Student: The target is a putative pre-16S rRNA nuclease: MGQILAIDYGKARCGIAATDDMQIIASGLDTVETRFLMEFLKKYFTENKVDDVVVGLPTDLKGNVSAVETDILKFIEEFQKEFSCIPVHRLDERFTSKMASFFISQSGKSKKKRQEKGLIDKVSATIILQNFLEQRIR

The binder is a nanobody, starting as: QWQLVESGGGLVQAGGSLRLSCTASGFTGRIIIMGWYRQTAGNEREWVAFIVGGTGPFYADSVKGRFTISRDNAKNTVYLQMNSLKPEDTAVYYCATVTEDDEPSLSWGQGTPVTVSS

Predicted complex (target, then binder):
């Protein structure tokens, strides 16, 4: 059994989460600059067996799709050409990630001065991955 | 009218444990986040731990390894198990929720005082 990866694709940075080899526990893996995402994935797949990739679908509660979806579709097309044996799934949990970011940001006025690098990105990717795992328990 | 009912606070000696609970009722929307904030004397509220959409848990660095958050969806209740308590954990602990909304807002409980004596 291999890992499952989740990608929270952003214009500048992507959050990455991965499961263990038993596909039970989802955890934050890394934050990668978007321009280097394919390089990161090429290296990662040579070192680790990955069965599936999940890419977030950037919608709001009303079903409106974010402009970044155009870039995501181009990435997925490139991904499928390069890694034809790895299925790509879509999961709409970008709104959940927005809610988590909102919760964290409600700490007092000094919250902005202490923002940890990559925490929100990793939380977002982890949310995508955990919900994908829960859907599979059907 | 929505409610958040907290319990479990009190006085405990350093090294001790407390378990906080919070039950949510009367919310008209889906509660996507349940979690805890705390406010120490003379400071602003800070987040402690939360669960989002059944995902998590997530912890502030100051409590990792000592506190455990869990959620019982059937009871719409969140728990905070606080172990290895230190005097700096003395605070009013607030249950906090976020409902699913494009314009989110945070709902607060009344708070439960926790005092950790040396």

Where do they meet?

Tutor: At a mostly helical site. Numbering runs sequentially along each chain, without an antibody scheme. Target Phe103 lies among binder Ile33, Tyr37, Phe50, Ala96, Val98 and Leu106, while CDR2 reaches target Val123, Thr126, Ile127 and Gln130. All structures and binding effects here are computed rather than measured.

Student: What happens with binder Ile32 to Leu and Val52 to Phe?

Tutor: The pair is predicted to be damaging. Ile32 in CDR1 rests on target Met99, and Val52 in CDR2 on target Thr96 and Ile127. The variant has no reliable pose. Both positions stay hydrophobic, so shape or bulk may be the problem.

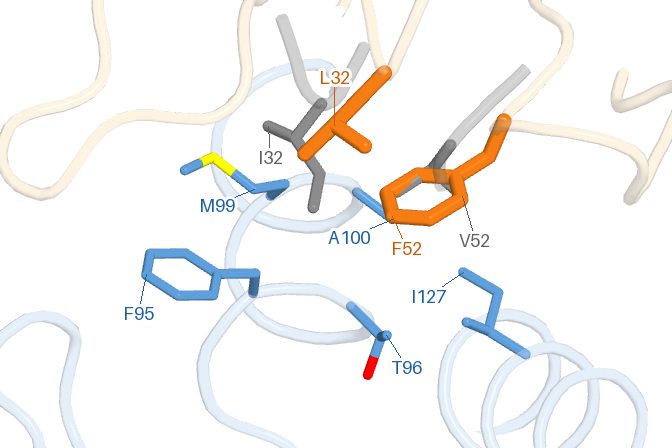
Val52 to Phe and Ile32 to Leu, old side chains gray and new orange, with target Thr96, Met99 and Ile127 in blue. Each close-up shows one of several predicted models, with close polar atoms joined by dashes; some don't hold up in repeat predictions, and the text doesn't count them.

Student: And Gly56 to Thr with Ser105 to Arg?

Tutor: The modelled interface improves, making this the baseline, the design that further steps build on. Gly56 has no steady contact, whereas Thr56 meets target Thr126 and hydrogen-bonds to target Gln130 and the Ala26 backbone. Binder position 105 only grazes target Phe102 either way. The pose also shifts, giving binder Arg30 a salt bridge to target Glu134. Neither substitution can be credited alone.

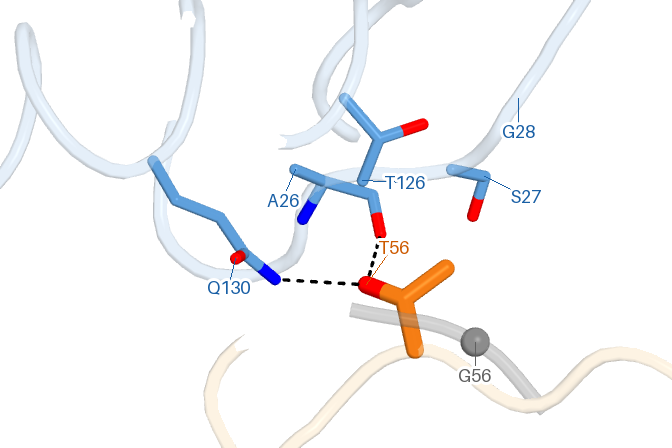
Gly56 to Thr near target Ala26, Thr126 and Gln130, with the old binder laid onto the new pose.

Student: Pro57 to Ile and Leu106 to Met?

Tutor: They are predicted to impair binding. Position 57 has no steady contact in either form. Met106 in CDR3 keeps target Phe103 and Gln106 and adds Phe102, but binder Trp47 loses target Ile104 and binder Ala96 loses target Phe103, which may outweigh the gain.

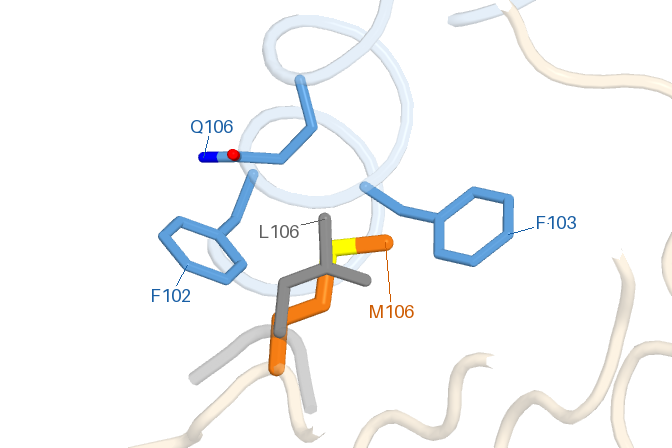
Leu106 to Met beside target Phe102, Phe103 and Gln106.

Student: What about Asp102 to Trp and Glu103 to Trp?

Tutor: This is predicted to be tolerated, with little change, so the baseline stays. Binder position 102 loosens its contact with target Phe95, while the previously unengaged 103 gains target Leu61 and Phe95. Those changes may cancel.

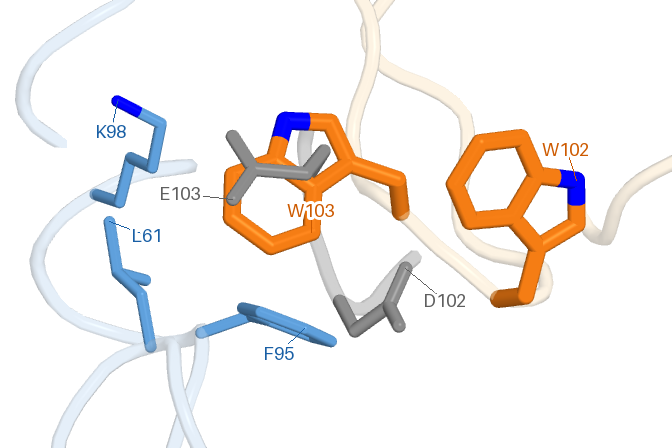
Asp102 to Trp and Glu103 to Trp near target Leu61 and Phe95, with the old binder laid onto the new pose.

Student: Arg30 to Leu with Thr55 to Leu?

Tutor: The modelled interface deteriorates sharply, leaving no dependable pose. In the baseline, Arg30 pairs with target Glu134 and hydrogen-bonds to target Asn131, while Thr55 bonds to target Gln130. Leucine's side chain can do none of this, a likely explanation.

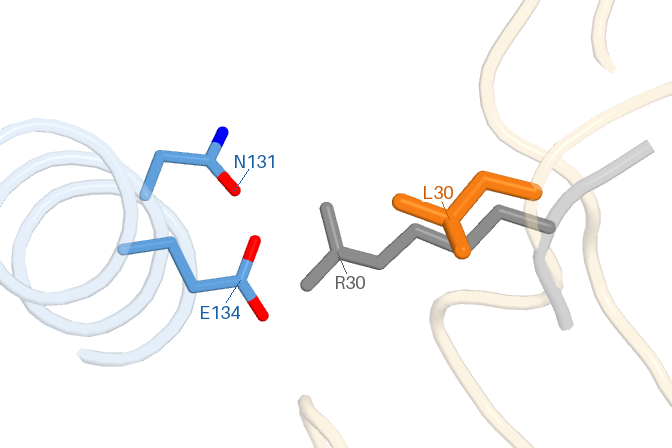
Arg30 to Leu beside target Asn131 and Glu134.

Student: How do Phe58 to Met and Leu106 to Asp fare?

Tutor: They are predicted to be very damaging, and the pose becomes uncertain. Phe58 covers target Leu119 and Val123, and Leu106 lies against target Phe103 and Gln106. Losing a ring at one hydrophobic patch or adding charge at the other could be costly.

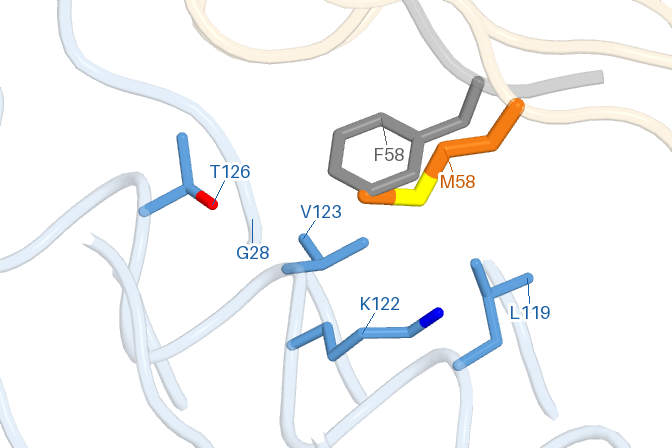
Phe58 to Met near target Leu119 and Val123.

Student: Phe50 to Ile and Phe58 to Leu?

Tutor: These are predicted to impair binding severely, with no convincing pose. Together the two CDR2 rings cover target Phe103, Ile104, Leu119 and Val123. Smaller aliphatic side chains probably cannot fill that space.

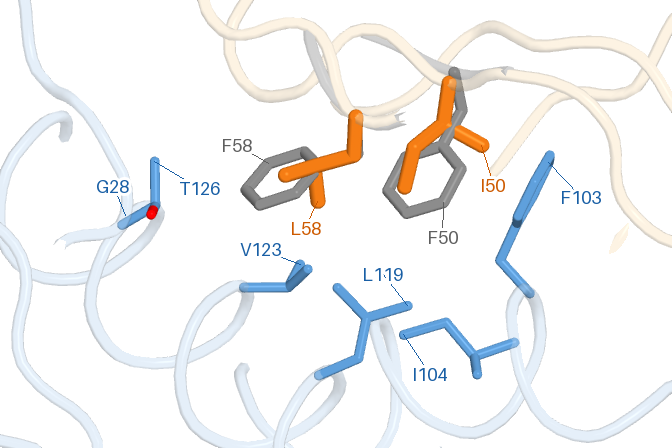
Phe50 to Ile and Phe58 to Leu near target Phe103, Ile104, Leu119 and Val123, with the variant laid onto the earlier pose.

Student: Ile32 to Leu, Gly35 to Ser, Thr55 to Asn and Asp102 to Glu?

Tutor: The modelled interface deteriorates greatly. In the baseline, Ile32 spans target Met99 and Ile127, Gly35 skims target Phe103, Thr55 bonds to target Gln130, and Asp102 meets target Phe95. Without a reliable new pose the cause is unclear, though Leu32 now features in two damaging steps.

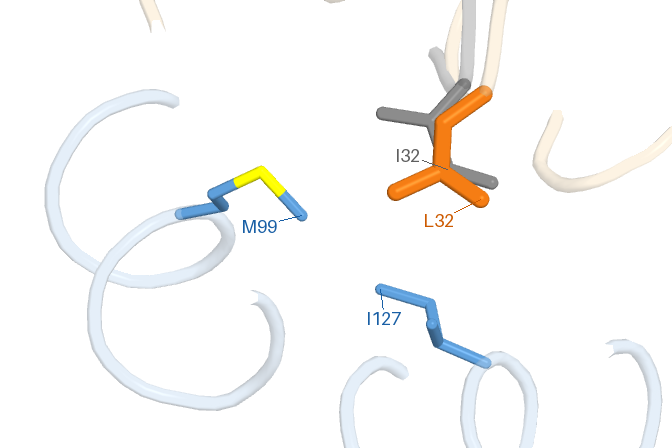
Ile32 to Leu near target Met99 and Ile127.

Student: What of Thr56 to Ala, Pro57 to Ile, Arg105 to Glu and Leu106 to Met?

Tutor: The set is predicted to be highly damaging, with no settled pose. It removes the Thr56 hydroxyl near target Ala26 and Gln130, frees the backbone at 57, reverses a charge near target Phe102 and reshapes a contact with target Phe103. These effects cannot be separated.

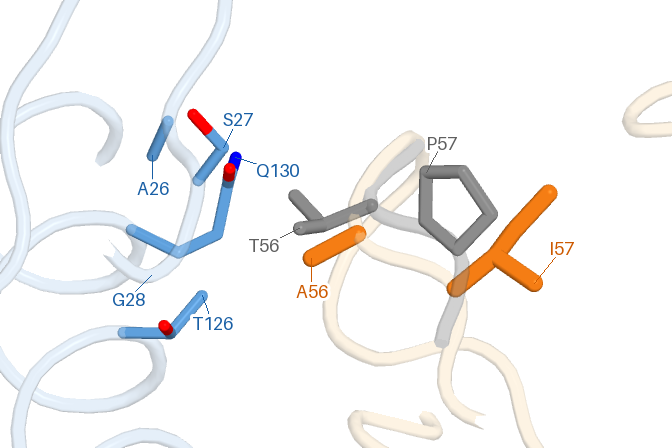
Thr56 to Ala and Pro57 to Ile near target Ala26, Thr126 and Gln130.

Student: Phe50 to Trp with Gly53 to Asn?

Tutor: This is predicted to impair binding greatly, and placement is uncertain. Phe50 fits against target Phe103, Ile104 and Val123, while Gly53 brushes target Gln130. Either enlargement could crowd the interface.

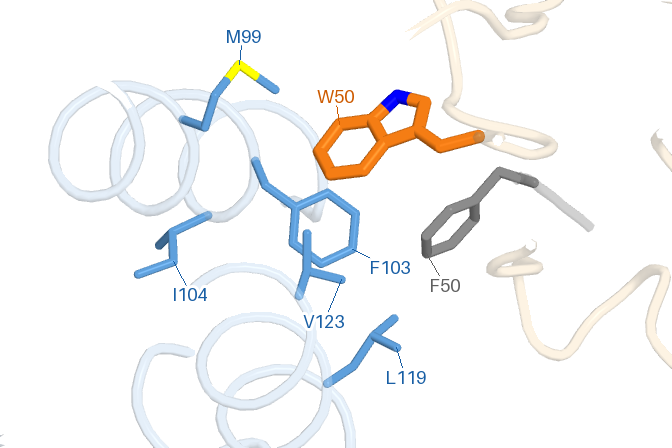
Phe50 to Trp among target Phe103, Ile104 and Val123.

Student: And Val52 to Leu, Ala96 to Phe, Val98 to Ile and Arg105 to Leu?

Tutor: The modelled interface deteriorates badly, with no trustworthy pose. Val52 sits against target Thr126 and Ile127, and binder Ala96 and Val98 both touch target Phe103. There may be little room for growth, although losing the charge at 105 could also matter.

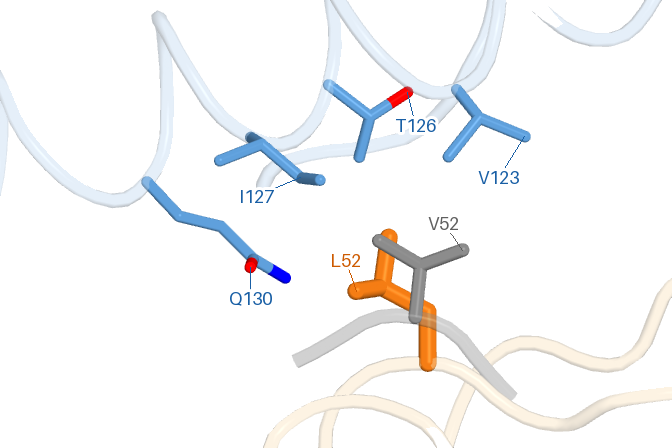
Val52 to Leu beside target Thr126, Ile127 and Gln130.

Student: Thr56 to Val and Val98 to Tyr?

Tutor: They are predicted to be severely damaging, and no clear pose emerges. Valine lacks threonine's hydroxyl for bonding near target Ala26 and Gln130, and tyrosine may be too large where Val98 meets target Met99 and Phe103.

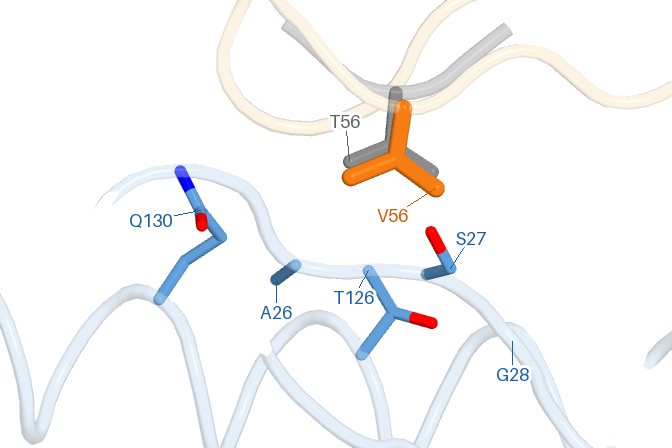
Thr56 to Val near target Ala26, Thr126 and Gln130.

Student: How about Thr56 to Tyr with Leu106 to Gly?

Tutor: The pair is predicted to impair binding strongly. Tyr56 exchanges threonine's hydrogen bonds for contact with target Ser27, and Gly106 gives up target Phe103 and Gln106. Binder Trp47 and Glu100 also lose target Ile104 and Met99, respectively, suggesting wider loosening.

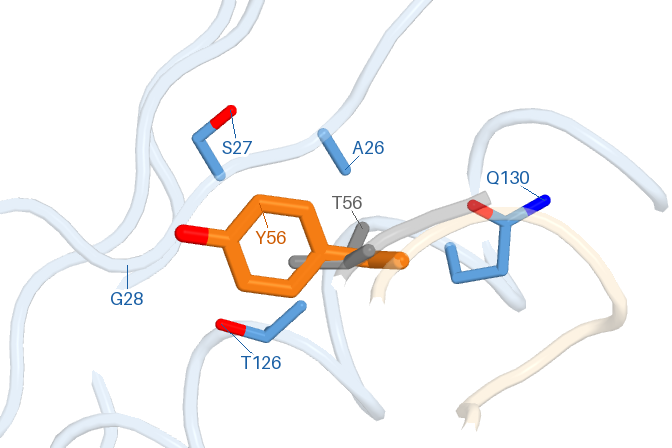
Thr56 to Tyr near target Ala26, Ser27 and Gln130.

Student: Thr56 to Ala and Glu100 to Gly?

Tutor: This step is predicted to be advantageous and becomes the baseline. Ala56 loses the hydrogen bonds and only skims target Ala26, Ser27 and Thr126. Gly100 retains little of glutamate's contact with target Met99, while binder Phe58 gains target Thr126. The contacts explain this poorly, but the Thr56 hydroxyl appears dispensable.

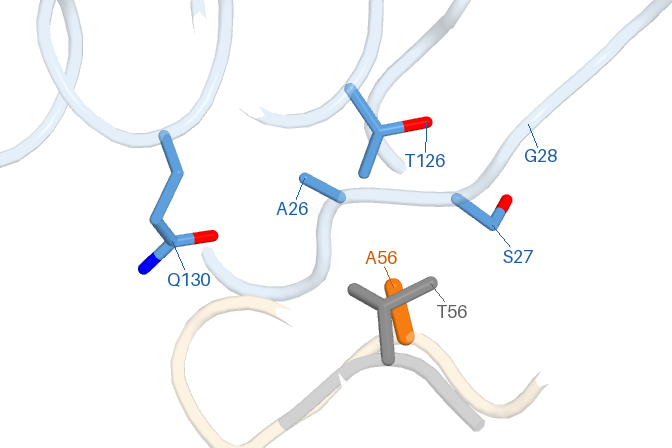
Thr56 to Ala near target Ala26, Ser27 and Thr126.

Student: Thr99 to Ser with Gly100 to Tyr?

Tutor: The pair is predicted to be tolerated, about level with the baseline, which stays. Ser99 loses a faint contact with target Met99, and Tyr100 trades another for packing against target Phe95, with no clear net benefit.

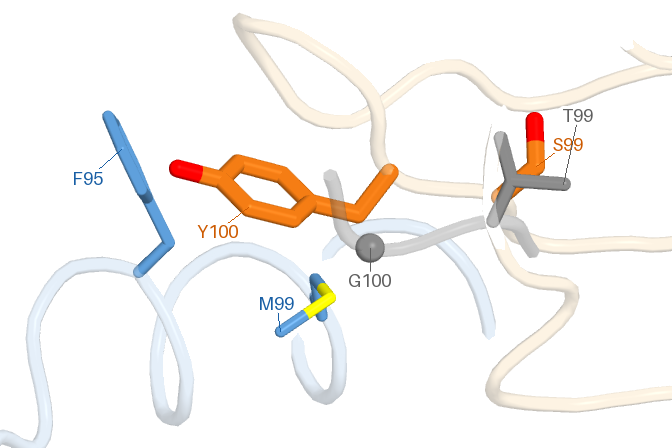
Gly100 to Tyr and Thr99 to Ser near target Phe95 and Met99.

Student: Ala56 to Gly, Thr99 to Ser, Gly100 to Tyr and Leu106 to Met?

Tutor: Together they are predicted to improve binding, and all are kept. Gly56 still grazes target Ala26 and Thr126, Ser99 and Tyr100 behave as before, and Met106, like leucine, covers target Phe102 and Phe103. Binder Tyr37 gains hydrogen bonds to the target backbone at Ile104 and Gln106, though binder Trp47 loses target Phe103. Comparison with the previous step points to Gly56, Met106 or both. Any benefit probably depends on context, since both also occur in designs predicted to be weaker.

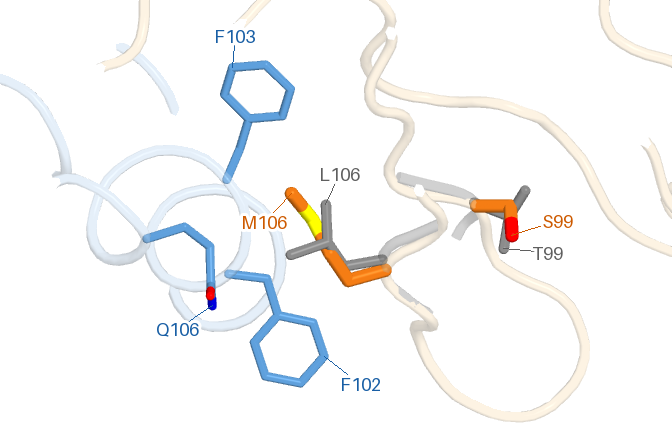
Leu106 to Met and Thr99 to Ser, with target Phe102, Phe103 and Gln106.

Student: Which design comes out best?

Tutor: That one, predicted to bind far better than the start. Its net substitutions are Thr99 to Ser, Glu100 to Tyr, Ser105 to Arg and Leu106 to Met: QWQLVESGGGLVQAGGSLRLSCTASGFTGRIIIMGWYRQTAGNEREWVAFIVGGTGPFYADSVKGRFTISRDNAKNTVYLQMNSLKPEDTAVYYCATVSYDDEPRMSWGQGTPVTVSS

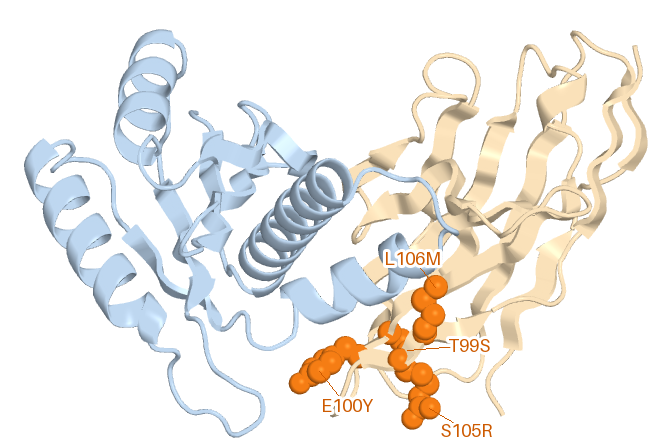
The final complex, target pale blue and binder pale orange, with side chains that differ from the start as orange spheres.

Student: So what does this target want from a binder?

Tutor: The predictions favor closely fitted hydrophobic cover for its helices: phenylalanine at binder 50 and 58, Ile32, compact Val52, Ala96 and Val98, and methionine or leucine at 106. Around these they favor polar partners: Arg30 for target Asn131 and Glu134, Thr55 for target Gln130, and framework Tyr37 for the target backbone. Position 56 does best small, while CDR3 positions 99, 100, 102 and 103 accept variation.

Because the substitutions come in groups, these preferences are inferences. They argue against enlarging the compact residues, resizing the two phenylalanines, removing the polar partners, or putting aspartate or glycine at binder 106.